Target, a phage ABA sandwich domain-containing protein from Bacillaceae: MNNRQIDQLVAEKVMGWRLKNMSAGNYWVGEHDGLEGDWTLKQLWKPSERIDHAWEVVEKLHMTVTPQCGAPEEMNCHAEVDNQPFGNYYEAFAKTAPLAICLAALKTVGVEVKQ

Starting antibody Fv: VH: QVQLVQSGAEVKKPGSSVKVSCKASGGTFSSARIGWVRQAPGQGLEWVGSVTPSSGTTNYARKFQGRVTITADKSSNIAYMELTSLRFEDTAVYYCARAIRVRSESSPDHYNEILSVWGQGTTVTVSS VL: QSALTQPPSASGSPGQSVTISCTGTYNDVVNPNLISWYQQHAGKVPKLMIFEVAVRPSGVPDRFSGSKSGNTASLTVSGLQAEDEADYYCSSYNVGLGTAVFGGGTKLTVL

Predicted complex (target, then binder):
């Protein structure tokens, strides 16, 4: 699964956005208060690669993100969602913070990413 | 569905002030901006200003700078527009509207804001 | 005086197509890629029809389309119907200032 596939799954499954195909481009559309909500051009939003986009996921899920001192490169960053005592715990390790955030977020919605 | 419900019609004398309210009904305000637009009788739409309820940040059209104050109380879901030193030319229907925000290649680092949901309008008549 | 210029009127017969123009007059305050279009029937509130030049919100018929060329945006109403008789306004948002402007409006008459 490549980063564009990860970005699409995060948009759809984690953010709850739906894709709207238009002649002028394809947009992720958020639904708030019965309005069309915020619109984001699909190719613009890359939470698996850009920390500013990944941080939107962190804010939605109230995640903790920790750089790992002395870890192997593939475990440089740790991301977690802790809903205890009333919920589940989800975590992921990855080479970069954006990727760790996306992988942990996808686990909250039952998506396992194969590399 | 979110609807915007505005306060009732007002008749004011020149030199006085008016404060128009705009309340979200059927939902809450989002982080999106609330805009104010007026329309004098037989005339076109004229943008007055906006407020972002979450931050209180405002922007005003140059024509109204110094006479208009736009505020929002996100706990009550009410936005307000106050216009002071009223003139006969301020006679208009005043609309509030909720913006949607758009990120695209035309504006990748800043949201474009478009007025999507409009209130019913508030008629303000300035007469002596 | 508005930074966006529209013709004061336009007309067409049922089934025809009508195009309404919106031209920016100040390059540094008007971004032609950020043009929106609003419809207002007599005595009614405005309704968003098109944003980002060509994007239709949900519930707007696909016979309404938008385009641009240079500093001119266009709204095209195809398959003209009686209920399309209304005033049409273009608008531009300035992301740097956080401000907006409206064109003067175009009265569309269905003959």
């Amino acid at each position: 699964m490549n980063n564009r596939q990860i970005d699409q799954l995060v948009a759809e499954k984690v953010m709850g956005w739906r894709l709207k195909n238009m002649s002028a481009g394809n947009y992720w559309v958020g639904e708030h208060d019965g309005l069309e909500g915020d619109w984001t051009l699909k190719q613009l939003w890359k939470p698996s690669e850009r920390i500013d986009h990944a941080w939107e996921v962190v804010e939605k899920l109230h995640m903790t993100v920790t750089p790992q001192c002395g870890a192997p490169e593939e475990m440089n960053c740790h991301a977690e969602v802790d809903n205890q005592p009333f919920g589940n715990y989800y975590e992921a390790f990855a080479k970069t913070a954006p990727l760790a955030i996306c992988l942990a977020a996808l686990k909250t919605v039952g998506v396992e990413v194969k590399q | 569905q979110v609807q915007l419900v505005q306060s009732g019609a007002e008749v004011k004398k020149p030199g006085s002030s008016v404060k128009v309210s705009c309340k979200a009904s059927g939902g809450t305000f989002s982080s999106a901006r609330i805009g104010w637009v007026r329309q004098a009788p037989g005339q076109g739409l004229e943008w007055v200003g906006s407020v972002t309820p979450s931050s209180g940040t405002t922007n005003y059209a140059r024509k109204f700078q110094g006479r208009v104050t736009i505020t929002a109380d996100k706990s009550s879901n009410i936005a307000y527009m106050e216009l002071t030193s009223l003139r006969f030319e301020d006679t208009a229907v005043y609309y509030c509207a909720r913006a949607i925000r758009v990120r695209s290649e035309s504006s990748p680092d800043h949201y474009n804001e478009i007025l999507s949901v409009w209130g019913q309008g508030t008629t303000v008549t300035v007469s002596s | 005086q508005s930074a966006l210029t529209q013709p004061p009127s336009a007309s067409g017969s049922p089934g025809q197509s009508v195009t309404i123009s919106c031209t920016g007059t100040y390059n540094d305050v008007v971004n032609p890629n950020l043009i929106s279009w609003y419809q207002q029937h007599a005595g009614k509130v405005p309704k968003l029809m098109i944003f980002e030049v060509a994007v239709r919100p949900s519930g707007v018929p696909d016979r309404f389309s938008g385009s641009k060329s240079g500093n001119t945006a266009s709204l095209t109403v195809s398959g003209l119907q009686a209920e399309d008789e209304a005033d049409y306004y273009c608008s531009s948002y300035n992301v740097g200032l956080g401000t907006a402007v409206f064109g003067g409006g175009t009265k569309l008459t269905v003959l």

The site centers on the target strand from Leu35 to Leu41, flanked by Lys20, Met22, Tyr27 and the helical residues Leu44 and Glu56. The heavy chain (HC) lays CDR-H3 along this strand, while the light chain (LC) approaches with CDR-L2. Numbering is sequential along each chain.

All structures and binding outcomes here are computed, not measured. Each mutant is compared with the parent sequence, the best design so far.

## Mutant 1

Q: What do HC Ile100 to His and LC Val55 to Leu do?

A: The mutant ranks far lower. In CDR-H3, His100 keeps isoleucine's contact with target Trp39 and adds a hydrogen bond to the Gly37 backbone. In CDR-L2, Leu55 trades target Met22 for Ala24. Burying a polar ring or losing the methionine contact could be costly.

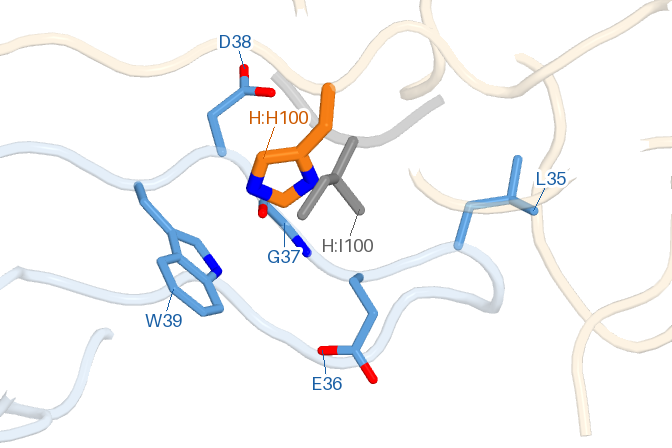
HC Ile100 to His near target Gly37 and Trp39, with the old side chain gray, the new orange and target residues blue. Throughout, dashed lines are the polar contacts of just the one model drawn; a bond that most other predictions lack is treated as absent in the text.

## Mutant 2

Q: What about HC Arg98 to Pro with HC Arg103 to Lys?

A: They rank far lower, and no reliable pose emerges. In the parent, Arg98 touches target Leu35, while Arg103 hydrogen-bonds to Thr40 and forms a salt bridge with Glu56. Lysine keeps the charge but offers fewer hydrogen bonds, and proline may distort the base of CDR-H3.

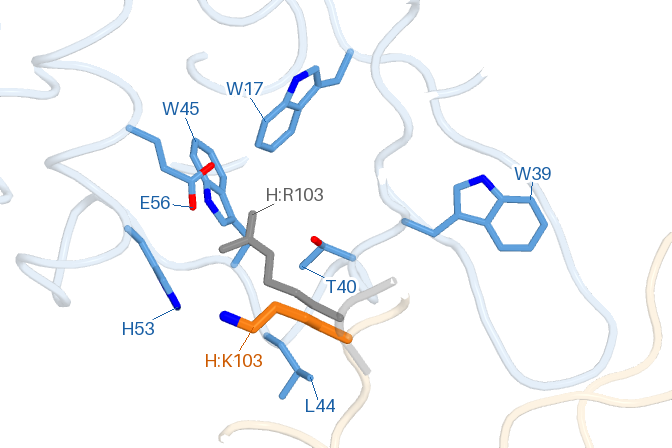
HC Arg103 to Lys near target Thr40 and Glu56.

## Mutant 3

Q: How do HC Arg103 to Met and HC Pro108 to Leu fare?

A: This pair ranks far lower. Met103 retains the backbone bonds to target Trp39 and Leu41 and touches Leu44 and His53, but cannot make arginine's polar side-chain links. Leu108 loses proline's contact with target Leu44. HC Arg101 picks up target Glu56, apparently without compensating.

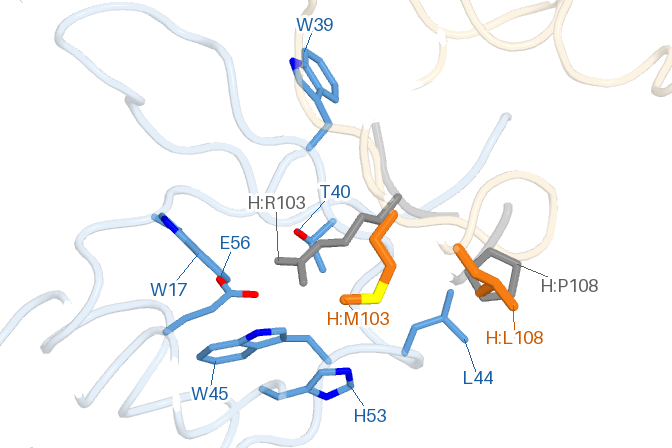
HC Arg103 to Met and Pro108 to Leu near target Thr40, Leu44 and Glu56.

## Mutant 4

Q: What follows from HC Ser104 to Thr and LC Gly98 to Asn?

A: The ranking stays about level. Thr104 leans on target Tyr27 where serine touched Leu41, perhaps an even exchange. LC position 98, in CDR-L3, makes no lasting contact either way.

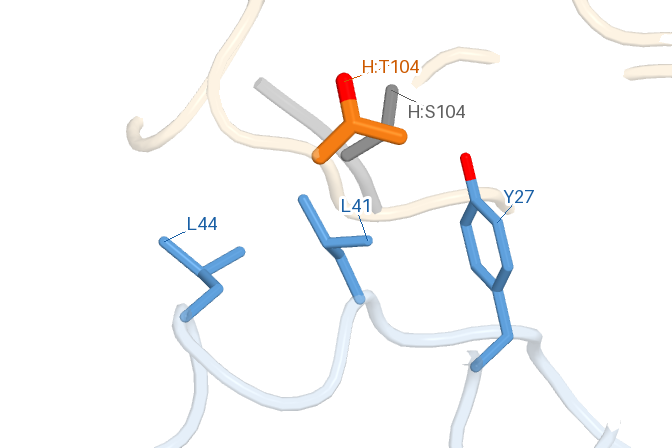
HC Ser104 to Thr near target Tyr27 and Leu41.

## Mutant 5

Q: And HC Ile100 to Tyr with HC Arg103 to Ala?

A: The result ranks far lower, with no dependable pose. Alanine cannot reach target Glu56 as arginine did, and tyrosine may crowd Trp39, where isoleucine rested. Either could be responsible.

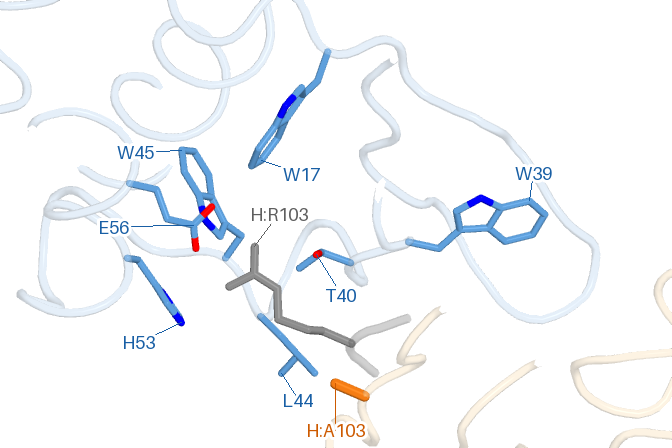
HC Arg103 to Ala near target Thr40 and Glu56.

## Mutant 6

Q: What happens with HC Ser30 to Thr and HC Glu105 to Pro?

A: The design ranks far lower. The pose shifts, and CDR-H1 position 30 goes from grazing target Asp33 to backbone bonding with Glu36. Pro105 meets target Thr40, Leu44, Trp45 and His53 instead of Leu41. HC Arg103 loses its backbone bond to target Leu41, suggesting that strand pairing matters more than added contact.

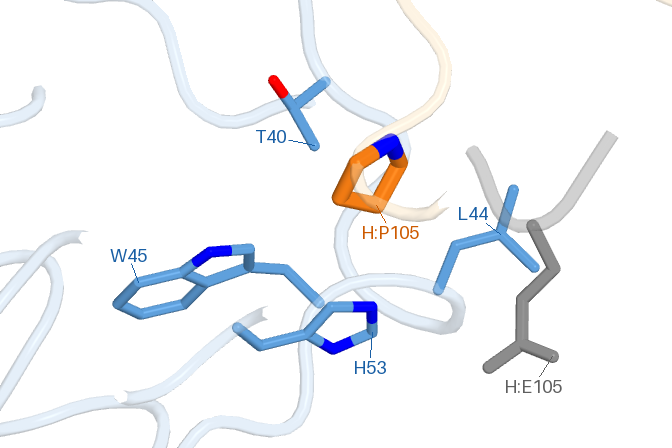
HC Glu105 to Pro near target Thr40, Leu44, Trp45 and His53, with the old binder overlaid on the new pose.

## Mutant 7

Q: How does LC Val55 to Trp combine with LC Ser58 to Tyr?

A: Together they rank far lower. Trp55 keeps target Met22 and adds Trp39, but Tyr58 loses serine's hydrogen bond to Lys20. These large rings may fit poorly along CDR-L2.

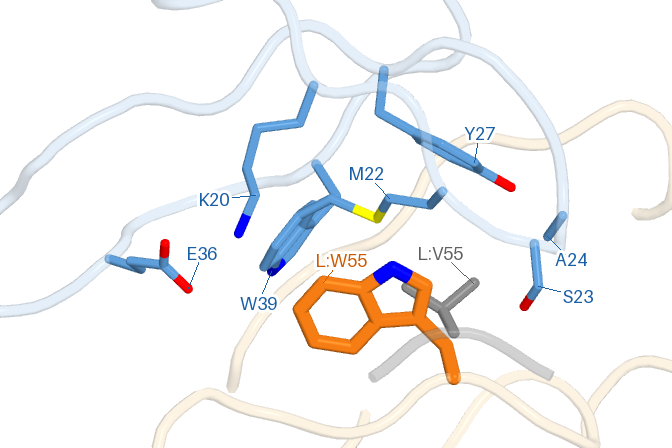
LC Val55 to Trp near target Met22 and Trp39.

## Mutant 8

Q: Where do HC Ser104 to Arg and LC Ser58 to Thr leave the design?

A: It ranks lower. Arg104 keeps target Leu41 and hydrogen-bonds to Tyr27, but Thr58 only brushes Lys20, which serine bonded. HC Arg101 also loses its salt bridge to target Asp38. These polar losses plausibly outweigh the gain.

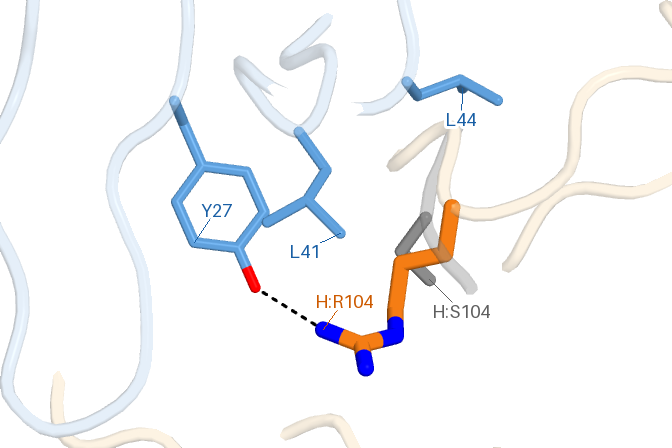
HC Ser104 to Arg near target Tyr27 and Leu41.

## Mutant 9

Q: What comes of HC His110 to Phe and LC Val95 to Ser?

A: The mutant ranks higher and becomes the parent sequence. Neither position, in CDR-H3 and CDR-L3 respectively, steadily touches the target before or after. Elsewhere, HC Ser30 and Ser104 gain hydrogen bonds to target His32 and Tyr27, so the effect may be indirect, through loop shape.

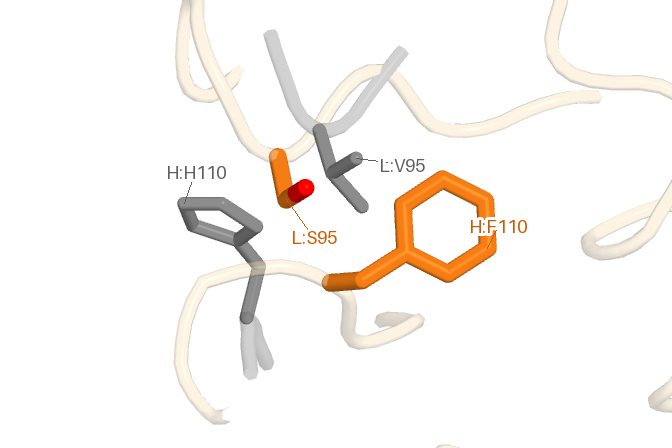
HC His110 to Phe and LC Val95 to Ser, with no target residue close enough to draw.

## Mutant 10

Q: What is the effect of HC Ser31 to Lys and LC Val55 to Asn?

A: They rank about even with the parent. Lys31, in CDR-H1, touches target His32 as serine did. Asn55 keeps target Met22 and hydrogen-bonds to Tyr27 and the Ala24 backbone. Stripping water from its amide may offset those bonds.

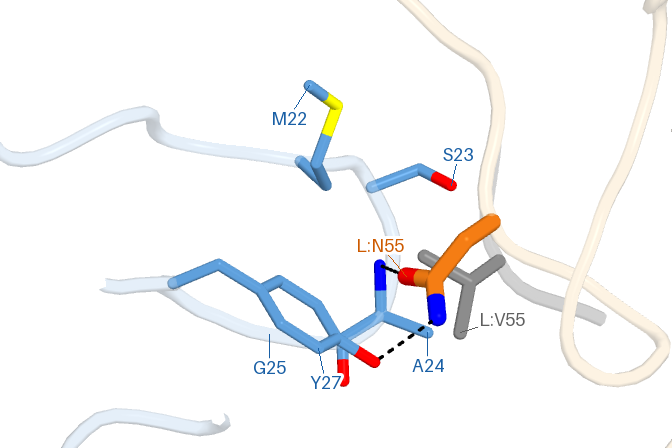
LC Val55 to Asn near target Met22, Ala24 and Tyr27.

## Mutant 11

Q: What about HC Glu113 to Asn with LC Gly98 to Lys?

A: This combination ranks higher, and both mutations carry forward. Neither position has a steady target contact before or after, but the pose shifts. HC Arg98 gains a salt bridge and HC Thr28 a backbone hydrogen bond to target Asp33, while HC Ile100 leaves target Asp38 and Trp39. Both mutations make the binder more positive, which may suit this acidic stretch.

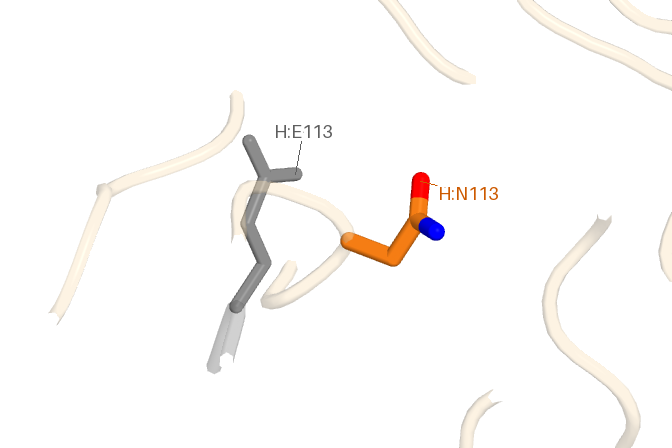
HC Glu113 to Asn, with no target residue near enough to show.

## Mutant 12

Q: How do HC Gly27 to Ile and HC Arg98 to Lys compare with that parent?

A: They rank lower. Glycine, in CDR-H1, grazed target Asp33 and arginine formed a salt bridge with it, whereas both replacements rest against Glu36. HC Thr28 loses its bond to target Asp33 too, so releasing that aspartate is a likely cost.

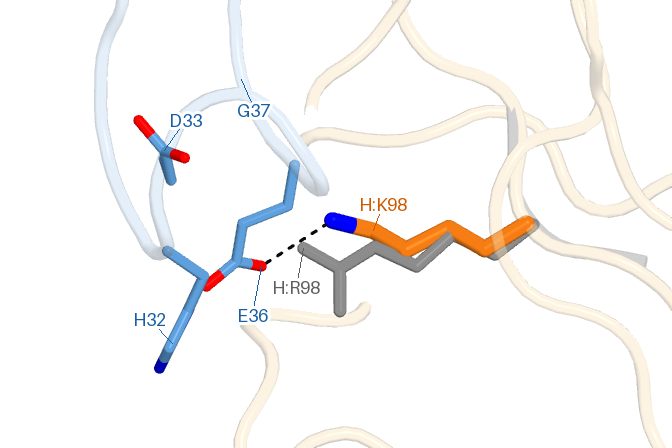
HC Arg98 to Lys near target Asp33 and Glu36.

## Mutant 13

Q: What do HC Ser116 to Ala and LC Val55 to Ile bring?

A: The pair ranks higher, giving a new parent sequence. Ala116, in CDR-H3, lightly touches target Leu35, where serine had no steady contact, and HC Arg98 and Ile100 also settle against that leucine. Ile55 meets target Met22, Tyr27 and Trp39, as valine does in the parent. Snugger hydrophobic packing at either spot could explain the gain.

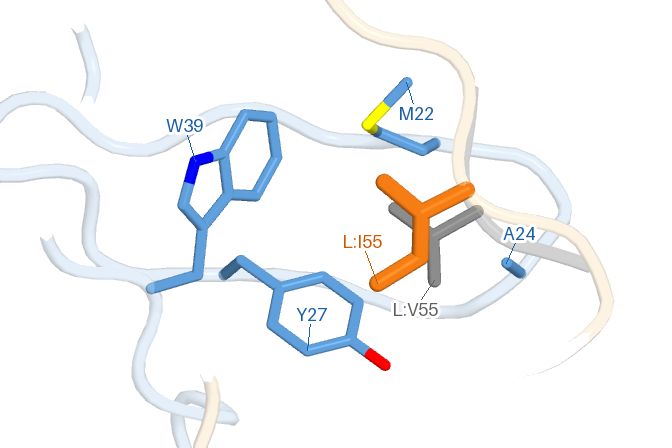
LC Val55 to Ile near target Met22, Tyr27 and Trp39.

## Mutant 14

Q: What results from HC Gly27 to Asp and HC Thr28 to Leu?

A: The ranking is essentially unchanged, and the parent stays. Asp27 makes a backbone hydrogen bond to target Asp33, which glycine only skimmed, while Leu28 loses threonine's. The bond seems simply to move along CDR-H1.

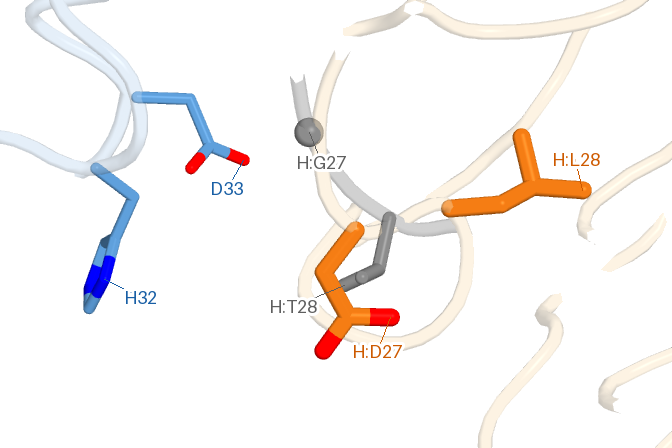
HC Gly27 to Asp and Thr28 to Leu near target His32 and Asp33.

## The final design

Mutant 13 is the best overall, ranking far higher than the start, with a confidently predicted interface. It carries HC Phe110, Asn113 and Ala116, and LC Ile55, Ser95 and Lys98.

Final sequence: VH: QVQLVQSGAEVKKPGSSVKVSCKASGGTFSSARIGWVRQAPGQGLEWVGSVTPSSGTTNYARKFQGRVTITADKSSNIAYMELTSLRFEDTAVYYCARAIRVRSESSPDFYNNILAVWGQGTTVTVSS VL: QSALTQPPSASGSPGQSVTISCTGTYNDVVNPNLISWYQQHAGKVPKLMIFEVAIRPSGVPDRFSGSKSGNTASLTVSGLQAEDEADYYCSSYNSGLKTAVFGGGTKLTVL

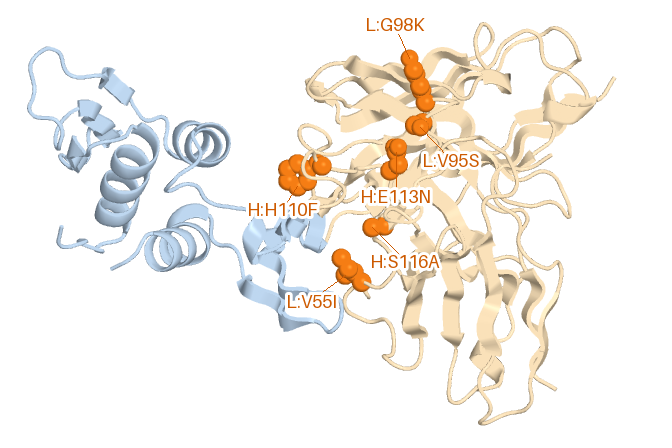
The final complex, with the target pale blue, the binder pale orange and side chains that differ from the start as orange spheres.

## What this target wants

The predictions favor a CDR-H3 whose backbone, at HC positions 101 and 103, pairs with target Gly37, Trp39 and Leu41. Arginines at HC 98, 101 and 103 match target Asp33, Asp38 and Glu56. Aliphatic side chains at HC 100, 102 and 117 cover target Leu35 and Trp39. LC Ile55 suits the patch of target Met22, Tyr27 and Trp39, and LC Ser58 hydrogen-bonds to target Lys20 and Glu36. Loop positions away from direct contact are also worth varying.

Mutations come in pairs here, so individual credit is uncertain. Still, the predictions argue against replacing HC Arg98 or Arg103, even with lysine, putting rings at HC 100 or proline at HC 105, and enlarging LC Ser58. Extra contacts appear to count for little when strand pairing or a salt bridge is lost.